# Binder variants against soluble cytochrome b562

The target is soluble cytochrome b562 from Escherichia coli.

Target sequence: MAEELDESMQVLARNMSVLQSSMDKKELLEALDRMDDAVDESMKRLPESISPADEEGKNDYIKELQKLEKEIMLAKQKVLSGQLSDIPDSVNKMNKIRVEGHDKFR

Starting minibinder: MSERERLLELVRALHREVKRKTAIQLEAVAEGSRRFAGDPEIQDALEEIASSIAFESVRKMWILARARKELS

This is the structural model for those sequences.
């Protein structure tokens, strides 16, 4: 369980690197789909820092993941519309959310 | 199968449906953006529509995530 959550976070990190380095529409869309799947998988498990009895912590964790999923959706729309020069801004937003989540749910 | 497990399965199905409909809506916005690439007023409107779609999708998924936790 903890290993699967770490794997999902590694998937996010690897594919954010693709978003910053690729100008290929197909590669960008595939990376975003993998990130969306990784977010969905992350929602199925609690990080070890969150007690099962901590309802506020569980809600905050899911809320941060949903902020990330929103940015993934918006980045995908940018790629589909051909606005590839805007993707670095999308990655910056995603990374801020990921870092905030890591600091909160270590 | 318990009633609780049936409801949990329904919530999961609704989550998948929200994501499916959102993807269709964002594809349509992207097609419009490509077709009207030279019209900045239409681009602004499409960006606002995409933001609204994404916001509503997240709101619905939040409601479903809370329901899933209550059933788990």
């Amino acid at each position: 369980m903890a290993e699967e959550l770490d794997e999902s976070m590694q998937v996010l990190a690897r594919n954010m690197s693709v978003l910053q380095s690729s100008m290929d529409k197909k590669e960008l869309l595939e990376a975003l789909d993998r990130m969306d799947d990784a977010v969905d998988e992350s929602m199925k498990r609690l990080p070890e820092s969150i007690s099962p009895a901590d309802e506020e912590g569980k809600n905050d964790y899911i809320k941060e993941l949903q902020k990330l999923e929103k940015e993934i959706m918006l980045a995908k729309q940018k790629v589909l519309s051909g606005q590839l020069s805007d993707i670095p801004d999308s990655v910056n937003k995603m990374n801020k959310i990921r870092v905030e989540g890591h600091d909160k749910f270590r | 199968m318990s009633e609780r497990e049936r409801l949990l399965e329904l919530v999961r199905a609704l989550h998948r449906e929200v994501k499916r409909k959102t993807a269709i809506q964002l594809e349509a916005v992207a097609e419009g953006s490509r077709r009207f690439a030279g019209d900045p007023e239409i681009q602004d409107a499409l960006e606002e529509i995409a933001s609204s779609i994404a916001f509503e999708s997240v709101r619905k998924m939040w409601i479903l995530a809370r329901a899933r936790k209550e059933l788990s």

Every structure and binding outcome here comes from prediction, and nothing has been measured.

1. The first candidate is T22V, in the binder's first helix, where threonine grazes target M73. Compared with the starting design, it produces equivalent predicted binding. Valine rests against M73, but this small hydrophobic contact seems to add little. The starting design remains the current lead.

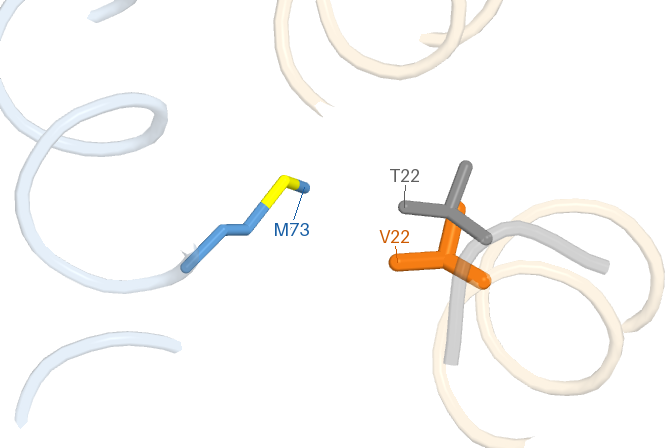
T22V beside target M73, with the old side chain gray, the new one orange and target residues blue. Dashes in these pictures mark polar contacts in a single prediction; only those that persist from model to model count as bonds in the text.

2. K19L replaces a first-helix lysine that forms salt bridges with target D36 and D40. The variant loses predicted affinity and is set aside. It cannot be placed reliably on the target, probably because leucine offers these carboxylates no countercharge.

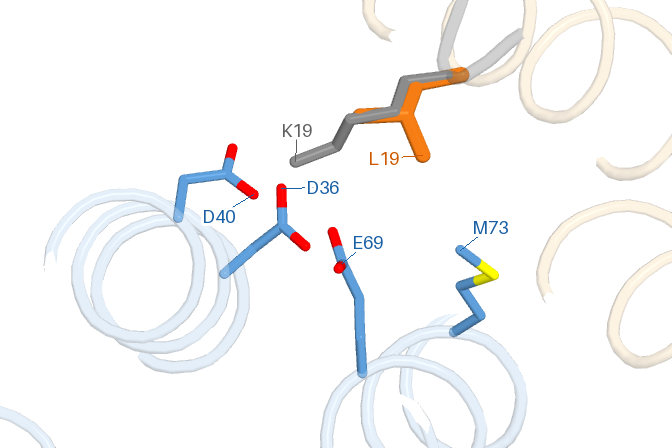
K19L laid onto the earlier pose, with target D36, D40, E69 and M73.

3. R68E reverses the charge of a second-helix residue with no consistent target contact. Its predicted binding is judged better, and it becomes the current lead. Glutamate lies against target K44 and forms a salt bridge, while binder H15 gains contact with target D40. An acid presumably suits a lysine that arginine would repel.

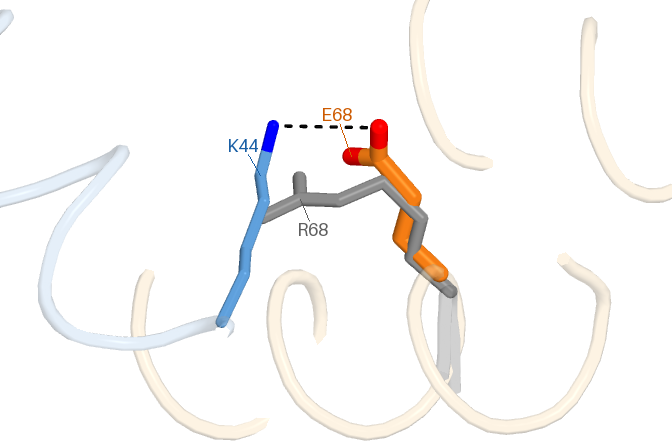
R68E and target K44, with the old binder laid onto the new pose.

4. Next door, binder K69 only brushes target K44. With K69R, recognition of the target is predicted to improve, and the replacement is kept. Arginine packs against K44. Since the charge is unchanged, the benefit likely comes from its longer reach and broader end group.

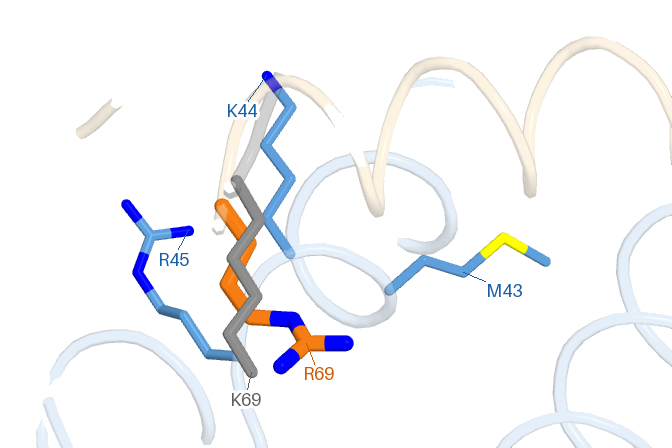
K69R with target M43, K44 and R45.

5. S33Y replaces a first-helix serine hydrogen-bonded to target Q83. Against the current lead, it produces looser predicted binding and is dropped. Tyrosine settles on target S81, and binder R34 loses its own contact there, suggesting that the ring crowds out its neighbor.

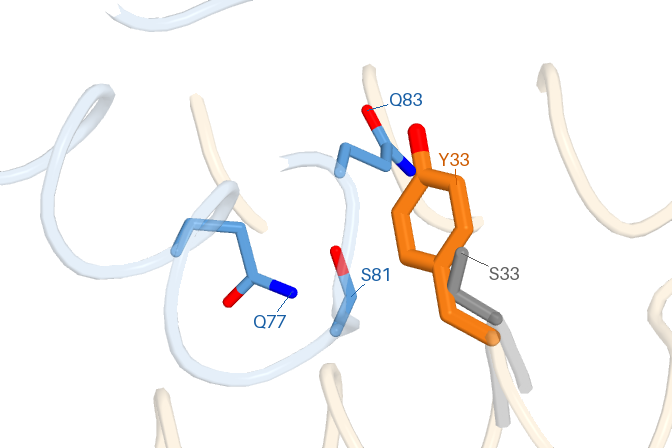
S33Y with target Q77, S81 and Q83.

6. E27W changes a first-helix glutamate that sits at the edge of target L80. This candidate loses predicted affinity and is not kept. Tryptophan does pack against L80, so the contacts leave the loss unexplained.

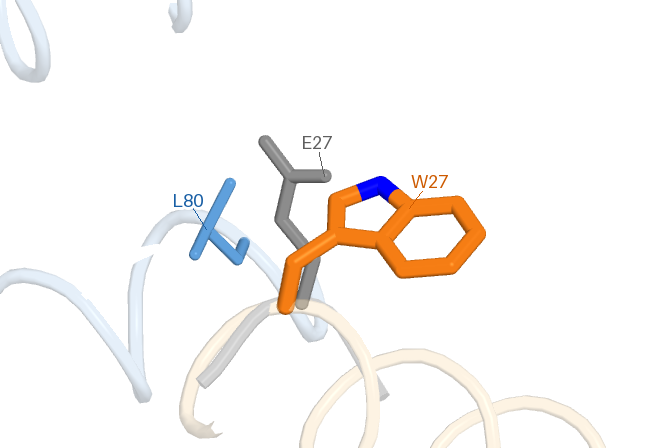
E27W beside target L80.

7. R34W replaces an arginine that hydrogen-bonds to the backbone of target L80 and leans on S81. Its modelled binding is judged worse, so arginine stays. Tryptophan finds no stable contact, and binder S33 loses its hydrogen bond to target Q83. A long, flexible donor seems to help secure this end of the interface.

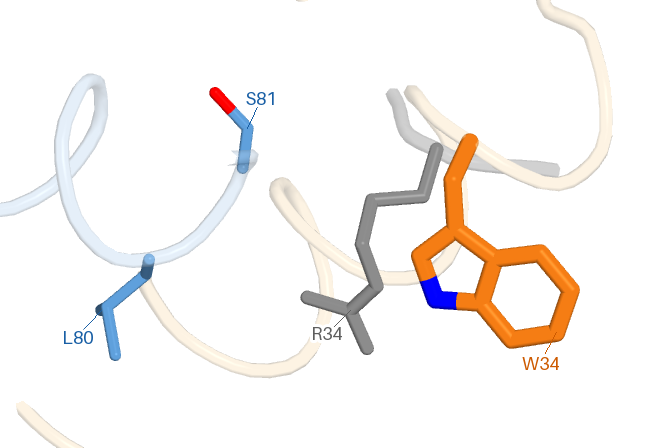
R34W with target L80 and S81.

8. A54S adds a hydroxyl to a second-helix alanine that rests on target M73. Recognition is predicted to deteriorate sharply, and the current lead stands. Serine still contacts M73, so there is no obvious loss of packing. Burying a polar group against methionine may be costly, and serine also favors a helix less than alanine does.

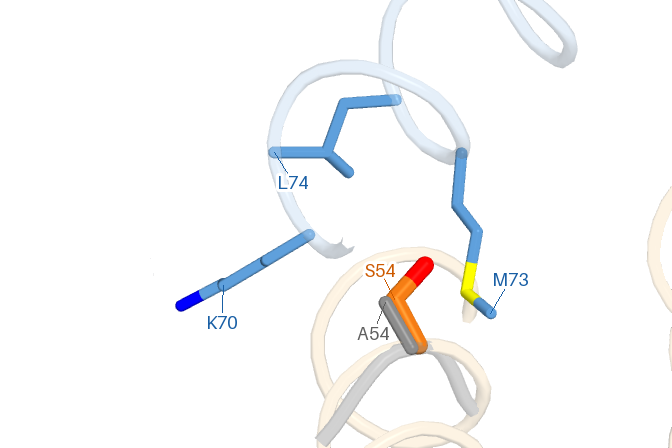
A54S with target K70, M73 and L74.

9. R69P replaces the binder arginine lying against target K44. It produces looser predicted binding than the current lead and is discarded. Proline scarcely reaches K44 and, lacking a backbone amide hydrogen, may also fray the end of the helix.

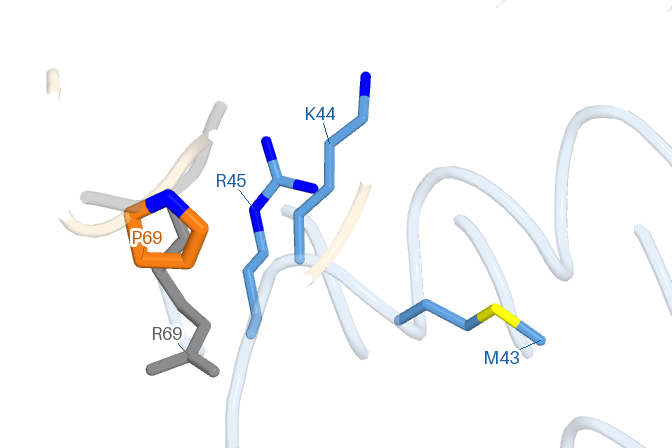
R69P with target M43, K44 and R45.

10. M61R changes a second-helix methionine that touches target E69 and M73. The variant gains predicted affinity and becomes the current lead. Arginine stays against E69 and forms salt bridges with target D36, D40 and E69, while binder K19 gains packing on D40. This acidic patch may be a poor home for methionine, so its removal could matter as much as the added charge.

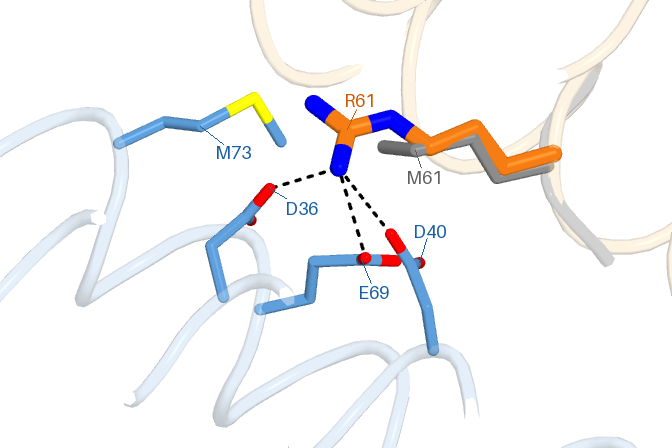
M61R with target D36, D40, E69 and M73.

11. A30L enlarges a first-helix alanine seated on target L80. Its predicted binding is judged far worse, and alanine is retained. Leucine meets target Q77 instead, and the binder shifts. Binder H15 gains a hydrogen bond to target D40, and binder E47 and A54 engage target K70. However, binder K19 and V29 lose their packing on target D40 and Q77, respectively, and binder R34 loses its backbone hydrogen bond to L80. The original pose apparently has no room for leucine.

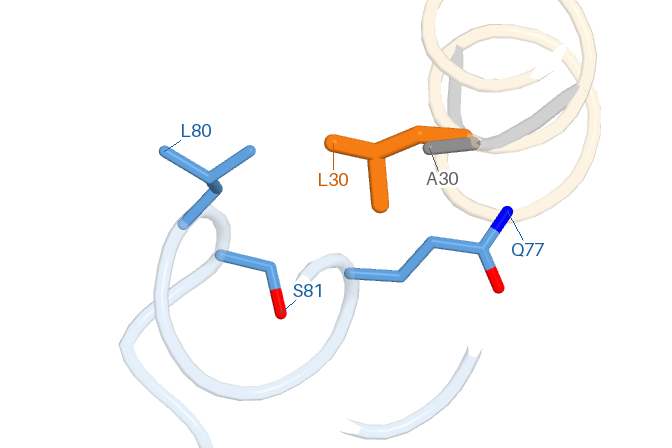
A30L with target Q77, L80 and S81, the old binder laid onto the new pose.

12. S51E replaces a second-helix serine in glancing contact with target K70 and L74. Recognition is expected to continue essentially unaltered, so the current lead holds. Glutamate forms a salt bridge with K70 and packs against L74, but the cost of desolvating and ordering it may cancel the gain.

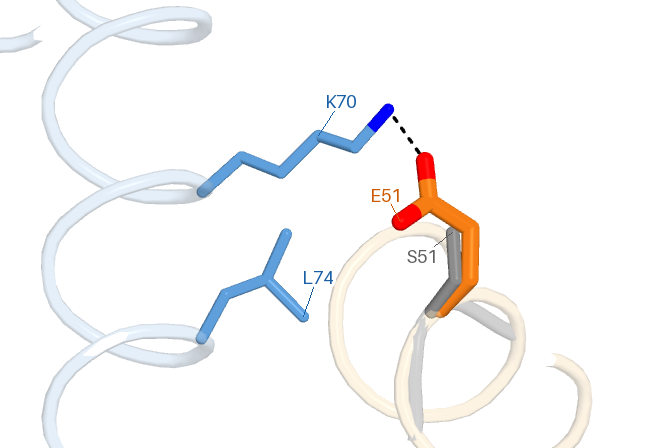
S51E with target K70 and L74.

13. W62A removes a second-helix ring that lies on target I62. It produces tighter predicted binding and is carried forward. Alanine sits against target Q66, while binder A65 gains contact with target K44 and binder R69 with target L46. Losing the bulk plausibly lets this end of the helix settle closer.

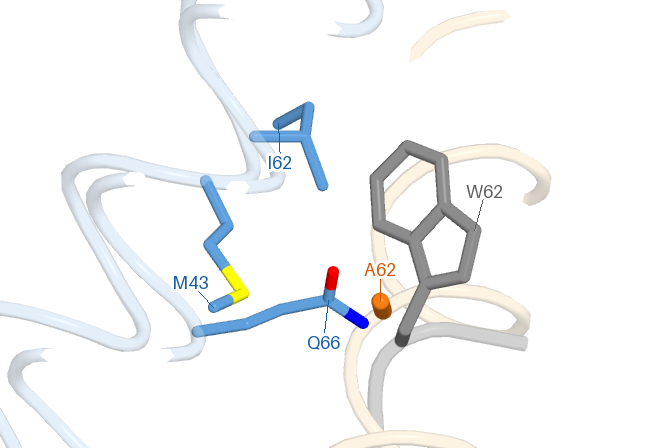
W62A with target M43, I62 and Q66.

14. R61G removes the binder side chain that bridges to target D36, D40 and E69. The variant roughly keeps its predicted affinity and is not adopted. Glycine makes no lasting contact. Binder K19 trades its salt bridge with target D37 for one with E69 and stops packing on D40, while binder A65 leaves target K44. K19 may cover the acidic patch well enough to make arginine dispensable.

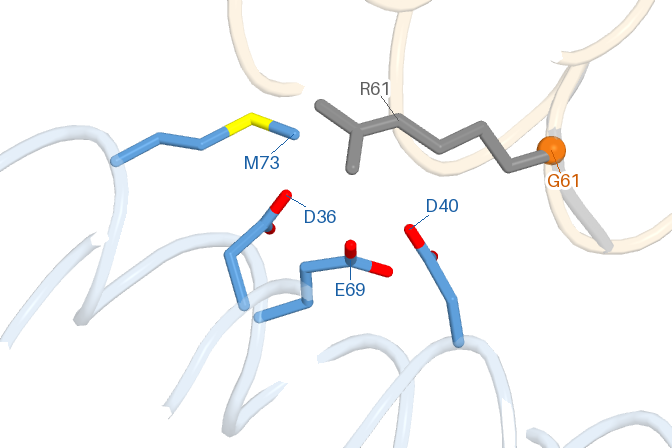
R61G with target D36, D40, E69 and M73.

15. S33A removes the binder hydroxyl that bonds to target Q83. Its computed binding is judged about equivalent, and serine stays. Alanine only skims target S81 and Q83. The hydrogen bond therefore seems to be worth little, which points to bulk as the trouble with tyrosine.

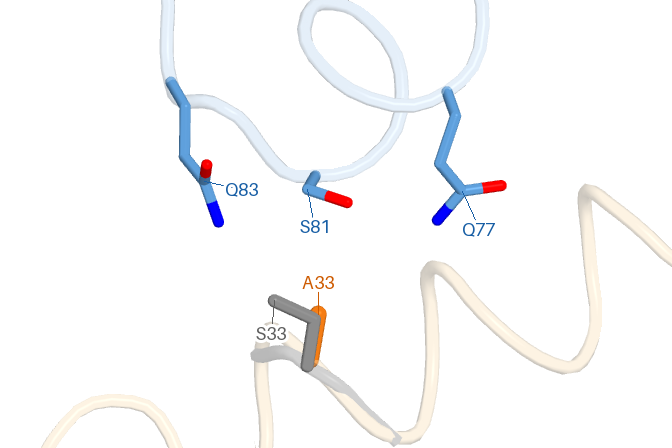
S33A with target Q77, S81 and Q83.

16. R61K replaces the binder arginine paired with target D36, D40 and E69. Recognition is predicted to remain much the same, leaving the current lead in place. Lysine keeps those salt bridges and packs against target D40 and M73. Binder T22 and A54 gain contact with target M73 and L74, respectively, while binder K19 gives up its D36 bridge and D40 packing. Either base appears to fit.

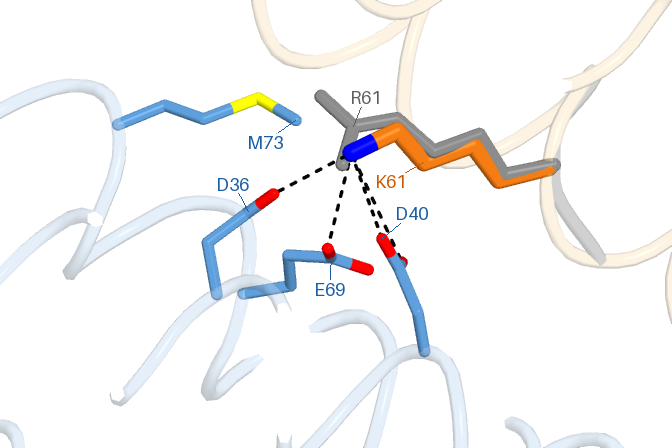
R61K with target D36, D40, E69 and M73.

The best design overall is M61R+W62A+R68E+K69R. Its interface is modelled with confidence, and its predicted binding is far better than that of the start.

Final sequence: MSERERLLELVRALHREVKRKTAIQLEAVAEGSRRFAGDPEIQDALEEIASSIAFESVRKRAILARAERELS

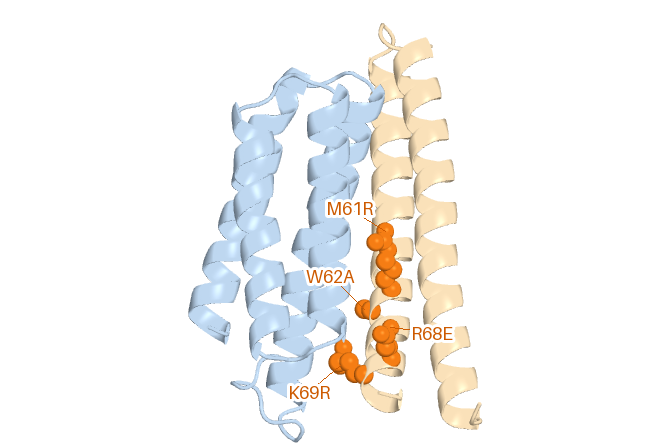
The final complex, with the target pale blue, the binder pale orange and the side chains of M61R+W62A+R68E+K69R as orange spheres.

The predictions favor a binder that matches the target's charges and keeps its close contacts small. At the acidic patch around target D36 and D40, they favor lysine at binder position 19. Position 61 does better with arginine than methionine, although lysine and even glycine serve about as well once W62A is present. Near target K44, they favor glutamate at binder position 68 and arginine at 69, and at the other end, binder R34 reaching the backbone of target L80.

Alanine is preferred at binder positions 30, 54 and 62, facing target L80, M73 and Q66. Bulk at 30 and a hydroxyl at 54 carry the largest predicted penalties. Leucine at 19, proline at 69 and large aromatics at 27, 33, 34 and 62 are also best avoided, while added contacts at 22 and 51 make little difference to predicted binding.